Researcher: The target is a thioredoxin family protein from a Gemmatimonadales bacterium.

Target sequence: MTSRTVEVFIAGCPVCDEAVERVRELICEGCDLQVVDMRTATGRAKATRYGVQRLPTVVVDGMIAACCHQGSVDVGSLRNLGVGSGT

Starting minibinder sequence: SQFERDVRELLRLLRRFVRLMRRRPRSRARVRWLQRQVRRVIRGDDDAGVEDYEATALAMKEMLIERFGIAAHLVRRFVRLFIRIARHRANQ

Computed backbone of the complex, before any changes:
């Protein structure tokens, strides 16, 4: 199973929290889930580097996942990027 | 003063948004969070910088427009006031 780095960009709102939980429920055993808080300098630097402009946003191995700009998580799209478990 | 006028207008819009948000199921936590952010920016008694408030405003805008369907021009005005208040406090 290919390991993926999954980064969820947030700013502490309830909609962001829902997106993090949806990704956590979906994520593959070997994937690395990171929550990136844009209220921090480190989070803002990553957002700039990846071109993240909306919240919440899911980034998989440095690529913005198109599914997830309103807290909705498109399971099919994330699985196509290798995030979800294979069952 | 400009600050006092901005605070009054921000609070007026907040009251309107809260009323609209409460029409939706599962709104309580979102309303409480929004009210907390407004209180935080007005008081200015945390050590958050303007960039923290700018990130918060982005999340706020997304929630109000996309989840609650509040008119974008009203939300943009609200966010502009929120940031202006944050910037005013940064200059104190």

Modeller: All structures and outcomes here come from computation, not from experiment.

Researcher: Does the binder's Met63Tyr variant bind more tightly or more loosely than the starting design?

Modeller: More loosely, by prediction. Met63, on the binder's third helix, rests against the target's Val15. With tyrosine, the binder has no reliable placement, so its new contacts are unknown. A rigid ring may fit beside that valine less easily than a flexible methionine does. Met63 stays.

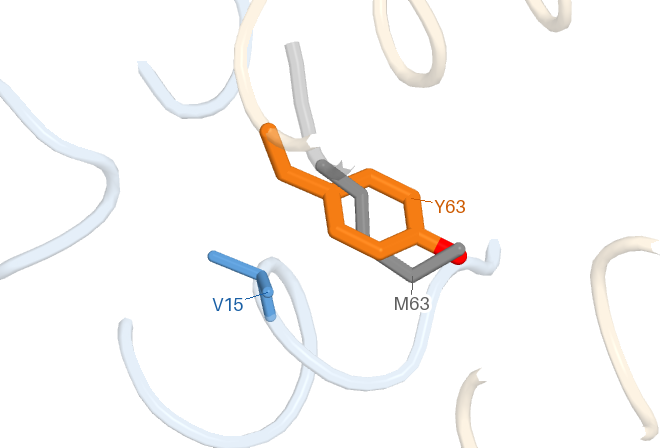
Met63Tyr beside target Val15, with the old side chain in gray, the new one in orange and target residues in blue. Each close-up shows one of several predicted models, with close polar atoms joined by dashes; the description keeps to bonds found in a majority of the models.

Researcher: Would Leu58Gly tighten or loosen the grip on the target?

Modeller: It is predicted to loosen it greatly. Leu58, also on the third helix, makes a hydrophobic contact with the target's Leu55, and the glycine candidate gives no trustworthy complex. Glycine removes the side chain and tends to destabilize helices, either of which could explain the drop. Leucine is kept.

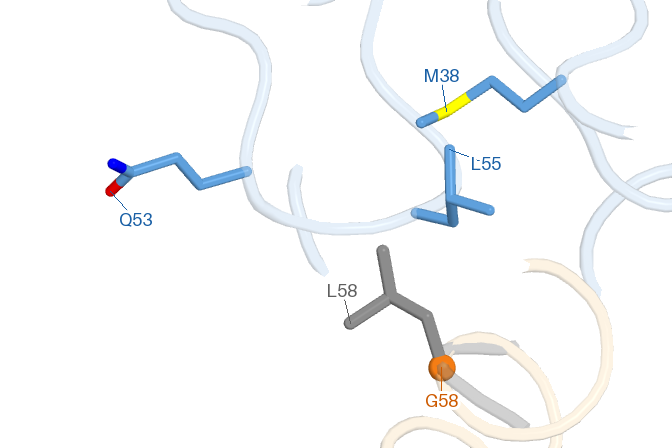
Leu58Gly laid onto the earlier design's pose, with target Met38, Gln53 and Leu55.

Researcher: Is binding lost, preserved or gained with Thr56Trp?

Modeller: Predicted binding declines sharply. Thr56 on the binder's third helix only grazes the target's Ala11 and Arg39, and with tryptophan the bound arrangement becomes uncertain. Light contact does not necessarily mean spare room, and the large ring may be too much for this spot. The starting design stands.

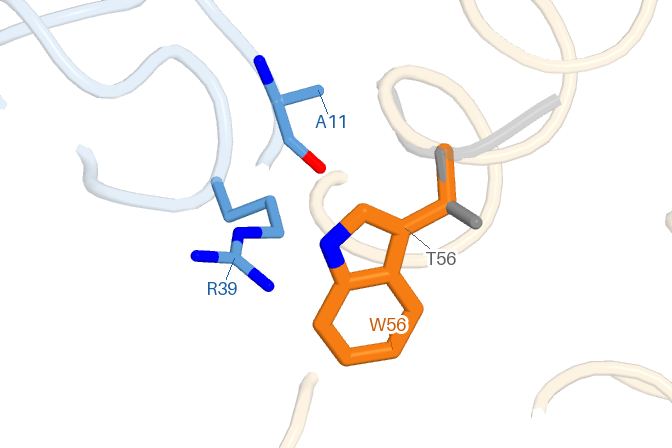
Thr56Trp superimposed on the earlier design's pose, near target Ala11 and Arg39.

Researcher: Does Trp33Tyr make this a better or a worse binder?

Modeller: Neither; it is predicted to stay comparable. Trp33, on the binder's second helix, lies against the target's Gly12, Cys13 and Pro14 and hydrogen-bonds to the backbone of that glycine. Tyrosine gives up the Gly12 interactions but still covers Cys13 and Pro14. Aromatic rings sit well against proline, which may be why it can stand in. With nothing gained, tryptophan remains.

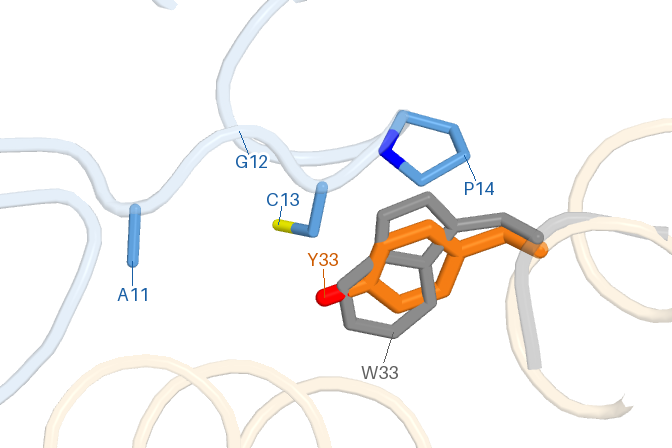
Trp33Tyr with target Ala11, Gly12, Cys13 and Pro14.

Researcher: Does the design bind the target better with Glu62Thr?

Modeller: Yes, it is predicted to bind better. Glu62, on the binder's third helix, leans on the target's Arg54 and forms a salt bridge with it. Threonine instead touches the target's Leu55 and hydrogen-bonds to its backbone. Nearby, binder Leu58 gains contact with target Gln53, and binder Ala59 with target Leu55, though binder Trp33 loses its packing against target Gly12.

A short side chain bonded to the backbone may seat the helix more snugly than a salt bridge between long, mobile side chains. This candidate becomes the best design so far, and Thr62 is carried forward.

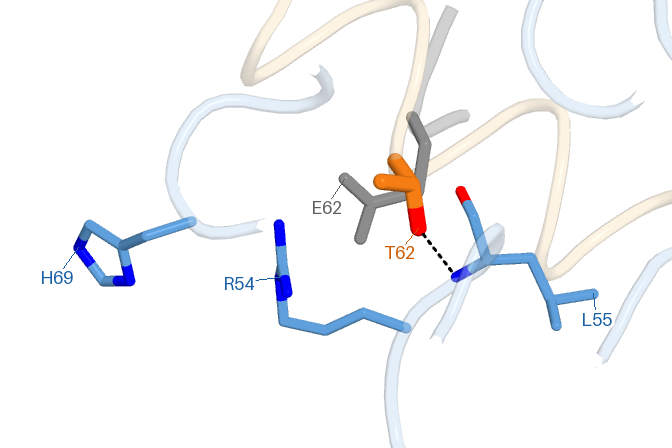
Glu62Thr with target Arg54, Leu55 and His69.

Researcher: In what direction, if any, would Leu58Arg move binding from there?

Modeller: Steeply downward, in the prediction. The binder's Leu58 now nestles among the target's Met38, Gln53 and Leu55. No dependable binding position emerges with arginine. A long, charged side chain probably pays heavily for leaving water to enter this largely hydrophobic patch, and the replacement is dropped.

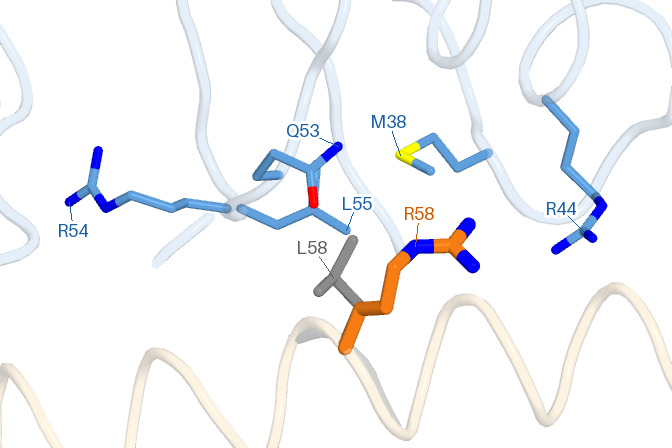
Leu58Arg laid onto the earlier design's pose, with target Met38, Arg44, Gln53, Arg54 and Leu55.

Researcher: Does the Trp33Val candidate bind more tightly or more loosely than the best design so far?

Modeller: Far more loosely, as modelled. The binder's Trp33 covers the target's Cys13 and Pro14 and still bonds to the backbone of target Gly12. The valine candidate cannot be placed with confidence. Since tyrosine is tolerated without that hydrogen bond, the likelier problem is the loss of a broad aromatic face. Trp33 is retained.

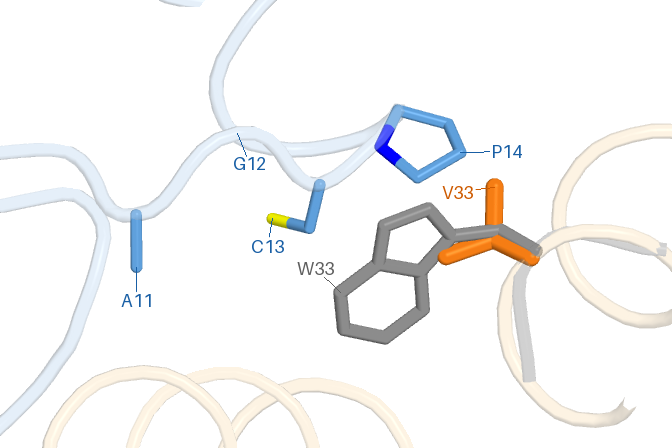
Trp33Val overlaid on the earlier design's pose, with target Ala11, Gly12, Cys13 and Pro14.

Researcher: Would Leu58Ile tighten or loosen the grip?

Modeller: Neither, likely; the computed grip is about the same. Leucine meets the target's Met38, Gln53 and Leu55, while isoleucine meets its Arg54 and Leu55. An equally large hydrophobic side chain apparently serves as well, despite the shift in partners. The design keeps Leu58.

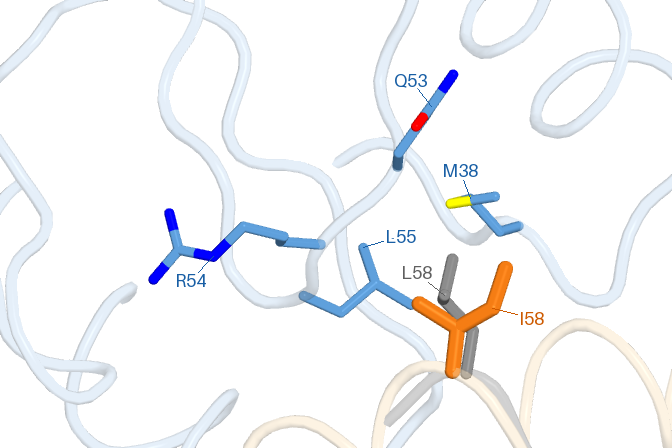
Leu58Ile among target Met38, Gln53, Arg54 and Leu55.

Researcher: Is binding gained, lost or preserved with Thr56Lys?

Modeller: Much of it is predicted to be lost. The binder's threonine merely brushes target Ala11 and Arg39, and lysine leaves the complex without a convincing arrangement. Lysine is longer and would bring a positive charge near that arginine. Because neutral tryptophan also fares badly, size may be the shared problem, with repulsion an added cost here. Thr56 stays.

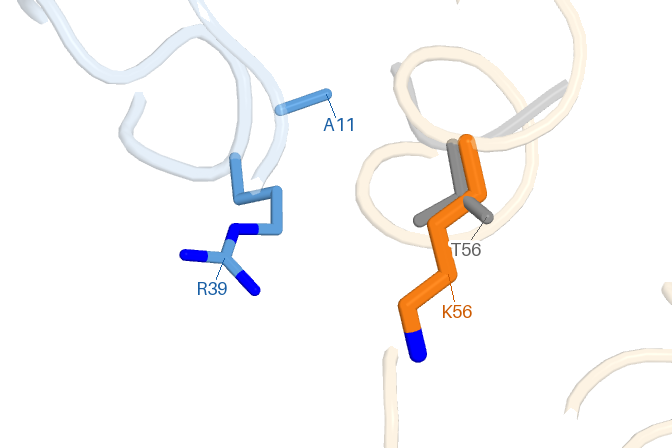
Thr56Lys near target Ala11 and Arg39.

Researcher: Does Leu58Met turn this into a better or a worse binder?

Modeller: A worse one, according to the prediction. Methionine keeps leucine's contacts with target Met38, Gln53 and Leu55 and also reaches target Arg54, so the contacts do not explain the result. Holding a more flexible side chain still may cost more than the extra reach returns. Methionine is not adopted.

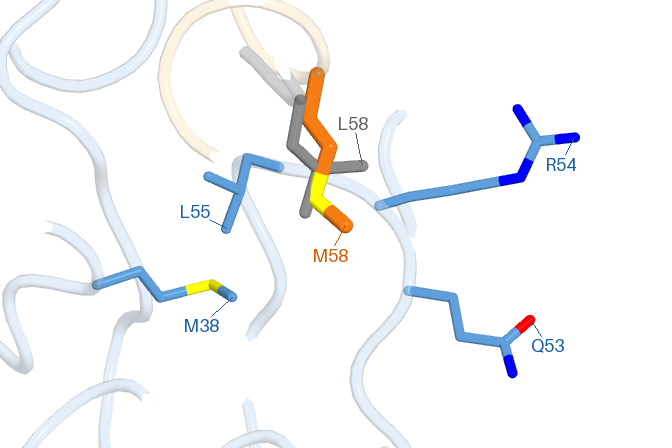
Leu58Met with target Met38, Gln53, Arg54 and Leu55.

Researcher: Does the design bind better with Leu58Val?

Modeller: No, it is expected to bind worse. Valine touches target Arg54 and Leu55 and gives up leucine's contacts with target Met38 and Gln53. Isoleucine makes the same exchange without a penalty, so the difference may lie in valine being a carbon smaller and filling the space less fully. Leucine remains.

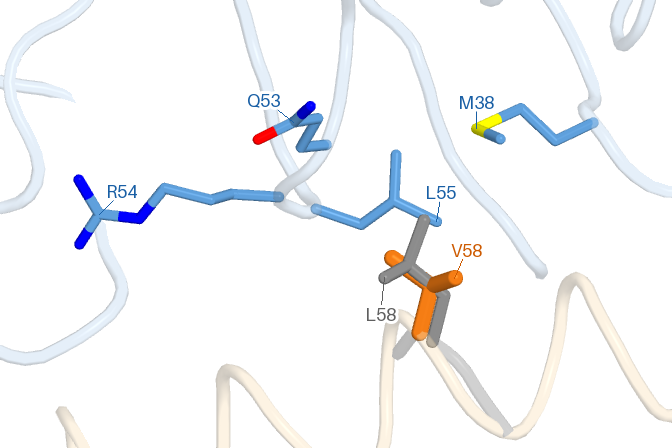
Leu58Val beside target Met38, Gln53, Arg54 and Leu55.

Researcher: Which way, if any, would Arg30Ser move binding?

Modeller: Upward, by prediction. Arg30, on the binder's second helix, lies against the target's Pro14 and Val15 and forms a salt bridge with its Glu18. Serine only skims Pro14, but binder Ala29 now settles against that proline, and binder Leu58 picks up target Arg54.

Removing the bulky arginine may let the helix sit better against the target, enough to outweigh the lost salt bridge. The best design so far now carries Arg30Ser/Glu62Thr.

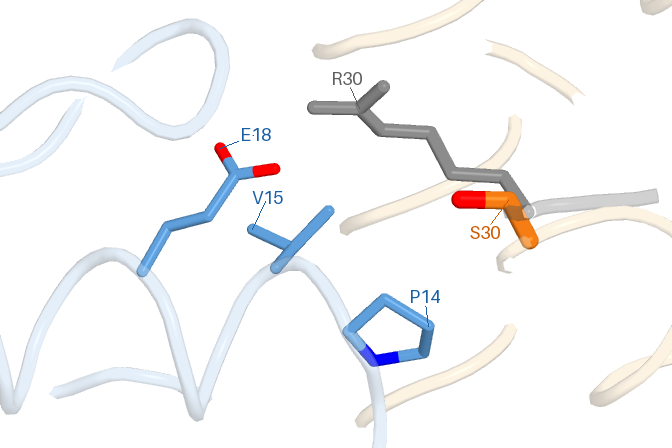
Arg30Ser with target Pro14, Val15 and Glu18.

Researcher: Does the Asp52Glu candidate bind more tightly or more loosely than that design?

Modeller: Neither; it is predicted to bind about as well. Asp52, on the binder's third helix, rests against the target's Arg39, and glutamate does likewise. Either puts a negative charge near the arginine, and the extra length seems to add nothing. Asp52 is kept.

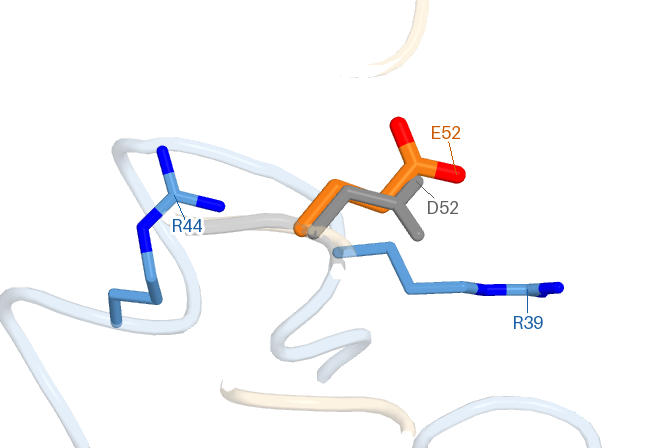
Asp52Glu near target Arg39 and Arg44.

Researcher: Would Thr62Leu tighten or loosen the hold on the target?

Modeller: The modelled hold loosens greatly. Leucine contacts the target's Arg54 and Leu55, but it has no hydroxyl to make threonine's hydrogen bond to the Leu55 backbone. Binder Leu58 also loses touch with target Met38 and Arg54. The larger side chain probably leaves a backbone group without its partner while disturbing the neighbouring packing, and it is not carried forward.

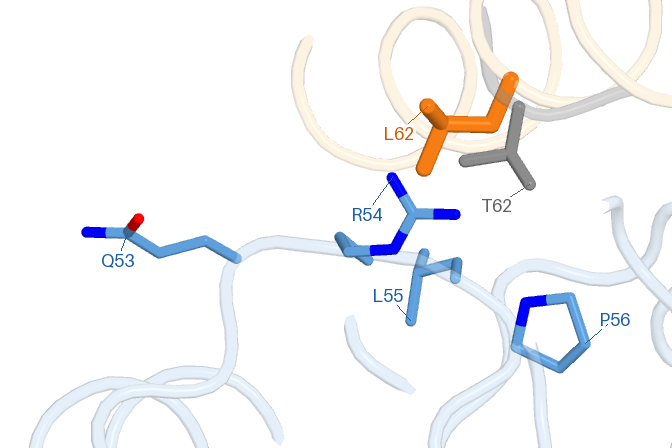
Thr62Leu with target Gln53, Arg54, Leu55 and Pro56.

Researcher: Is binding preserved, gained or lost with Thr56Tyr?

Modeller: Computed binding declines. Where threonine hardly reaches target Ala11 and Arg39, tyrosine presses against the arginine. However, binder Ala55 loses its own contact with that residue, and binder Leu58 loses target Met38. Bulk at this position seems to displace useful packing, in keeping with the tryptophan and lysine results. The design retains Thr56.

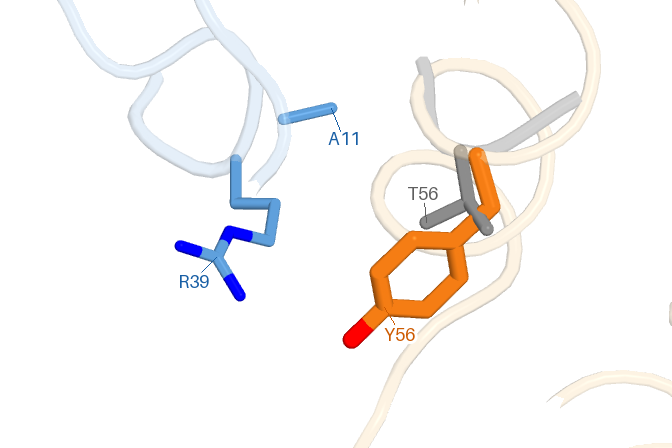
Thr56Tyr beside target Ala11 and Arg39.

Researcher: Does Thr62Ser give a better or a worse binder?

Modeller: A better binder, as predicted. Like threonine, serine touches the target's Leu55 and hydrogen-bonds to its backbone. Elsewhere, binder Glu66 loses a hydrogen bond to the backbone of target Gln70, so the contacts do not account for the gain. Perhaps the hydroxyl fits more comfortably without threonine's methyl group. Ser62 is adopted.

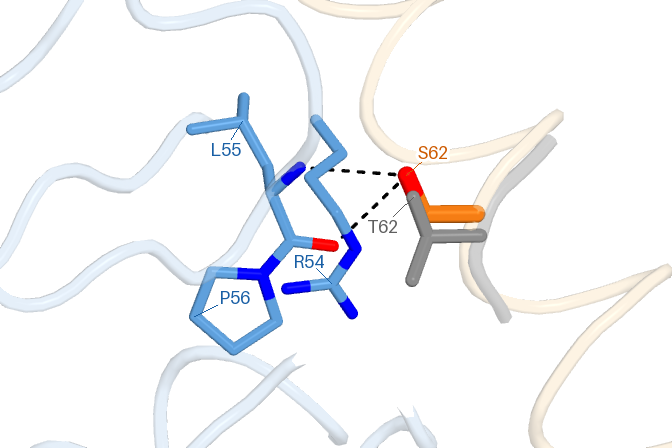
Thr62Ser with target Arg54, Leu55 and Pro56.

Researcher: Which design is best overall?

Modeller: The one carrying Arg30Ser/Glu62Ser. It is predicted to bind far better than the starting design, and its interface is modelled with confidence.

Its sequence: SQFERDVRELLRLLRRFVRLMRRRPRSRASVRWLQRQVRRVIRGDDDAGVEDYEATALAMKSMLIERFGIAAHLVRRFVRLFIRIARHRANQ

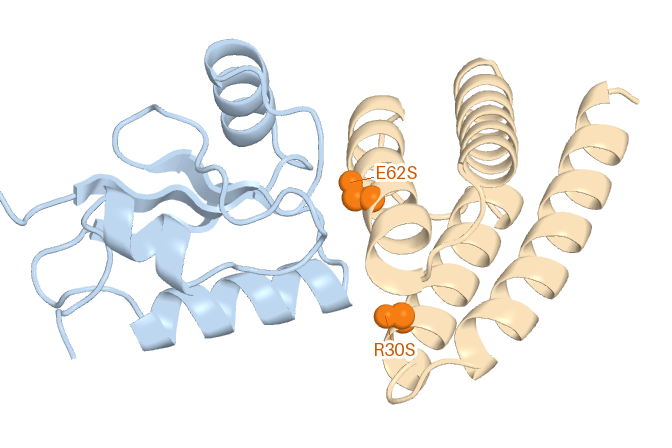
The whole final complex, with the target in pale blue, the binder in pale orange and the Arg30Ser/Glu62Ser side chains as orange spheres.

Researcher: What does this target want from a binder?

Modeller: The predictions favor close packing around the target's Leu55 and its stretch from Gly12 to Val15. At binder position 62, they prefer a small hydroxyl side chain that bonds to the target's Leu55 backbone, with serine ahead of threonine. Position 58 does best with leucine or isoleucine, and position 33 with an aromatic ring over target Cys13 and Pro14. Methionine suits position 63 better than tyrosine, and serine suits position 30 better than arginine.

Around that core, binder position 52 accepts aspartate or glutamate beside target Arg39. Binder Ala29, Ala55 and Ala59 add close packing, Glu51 meets target Arg44, and Glu66 and Arg67 form salt bridges with target Arg54 and Glu18 respectively, though no candidate tests those positions.

The predictions disfavor large side chains at binder position 56, valine at 33, leucine at 62, and smaller, more flexible or positively charged residues at 58. They also caution against keeping a salt bridge for its own sake: at positions 30 and 62, predicted binding improves when a long, charged side chain gives way to a small polar one.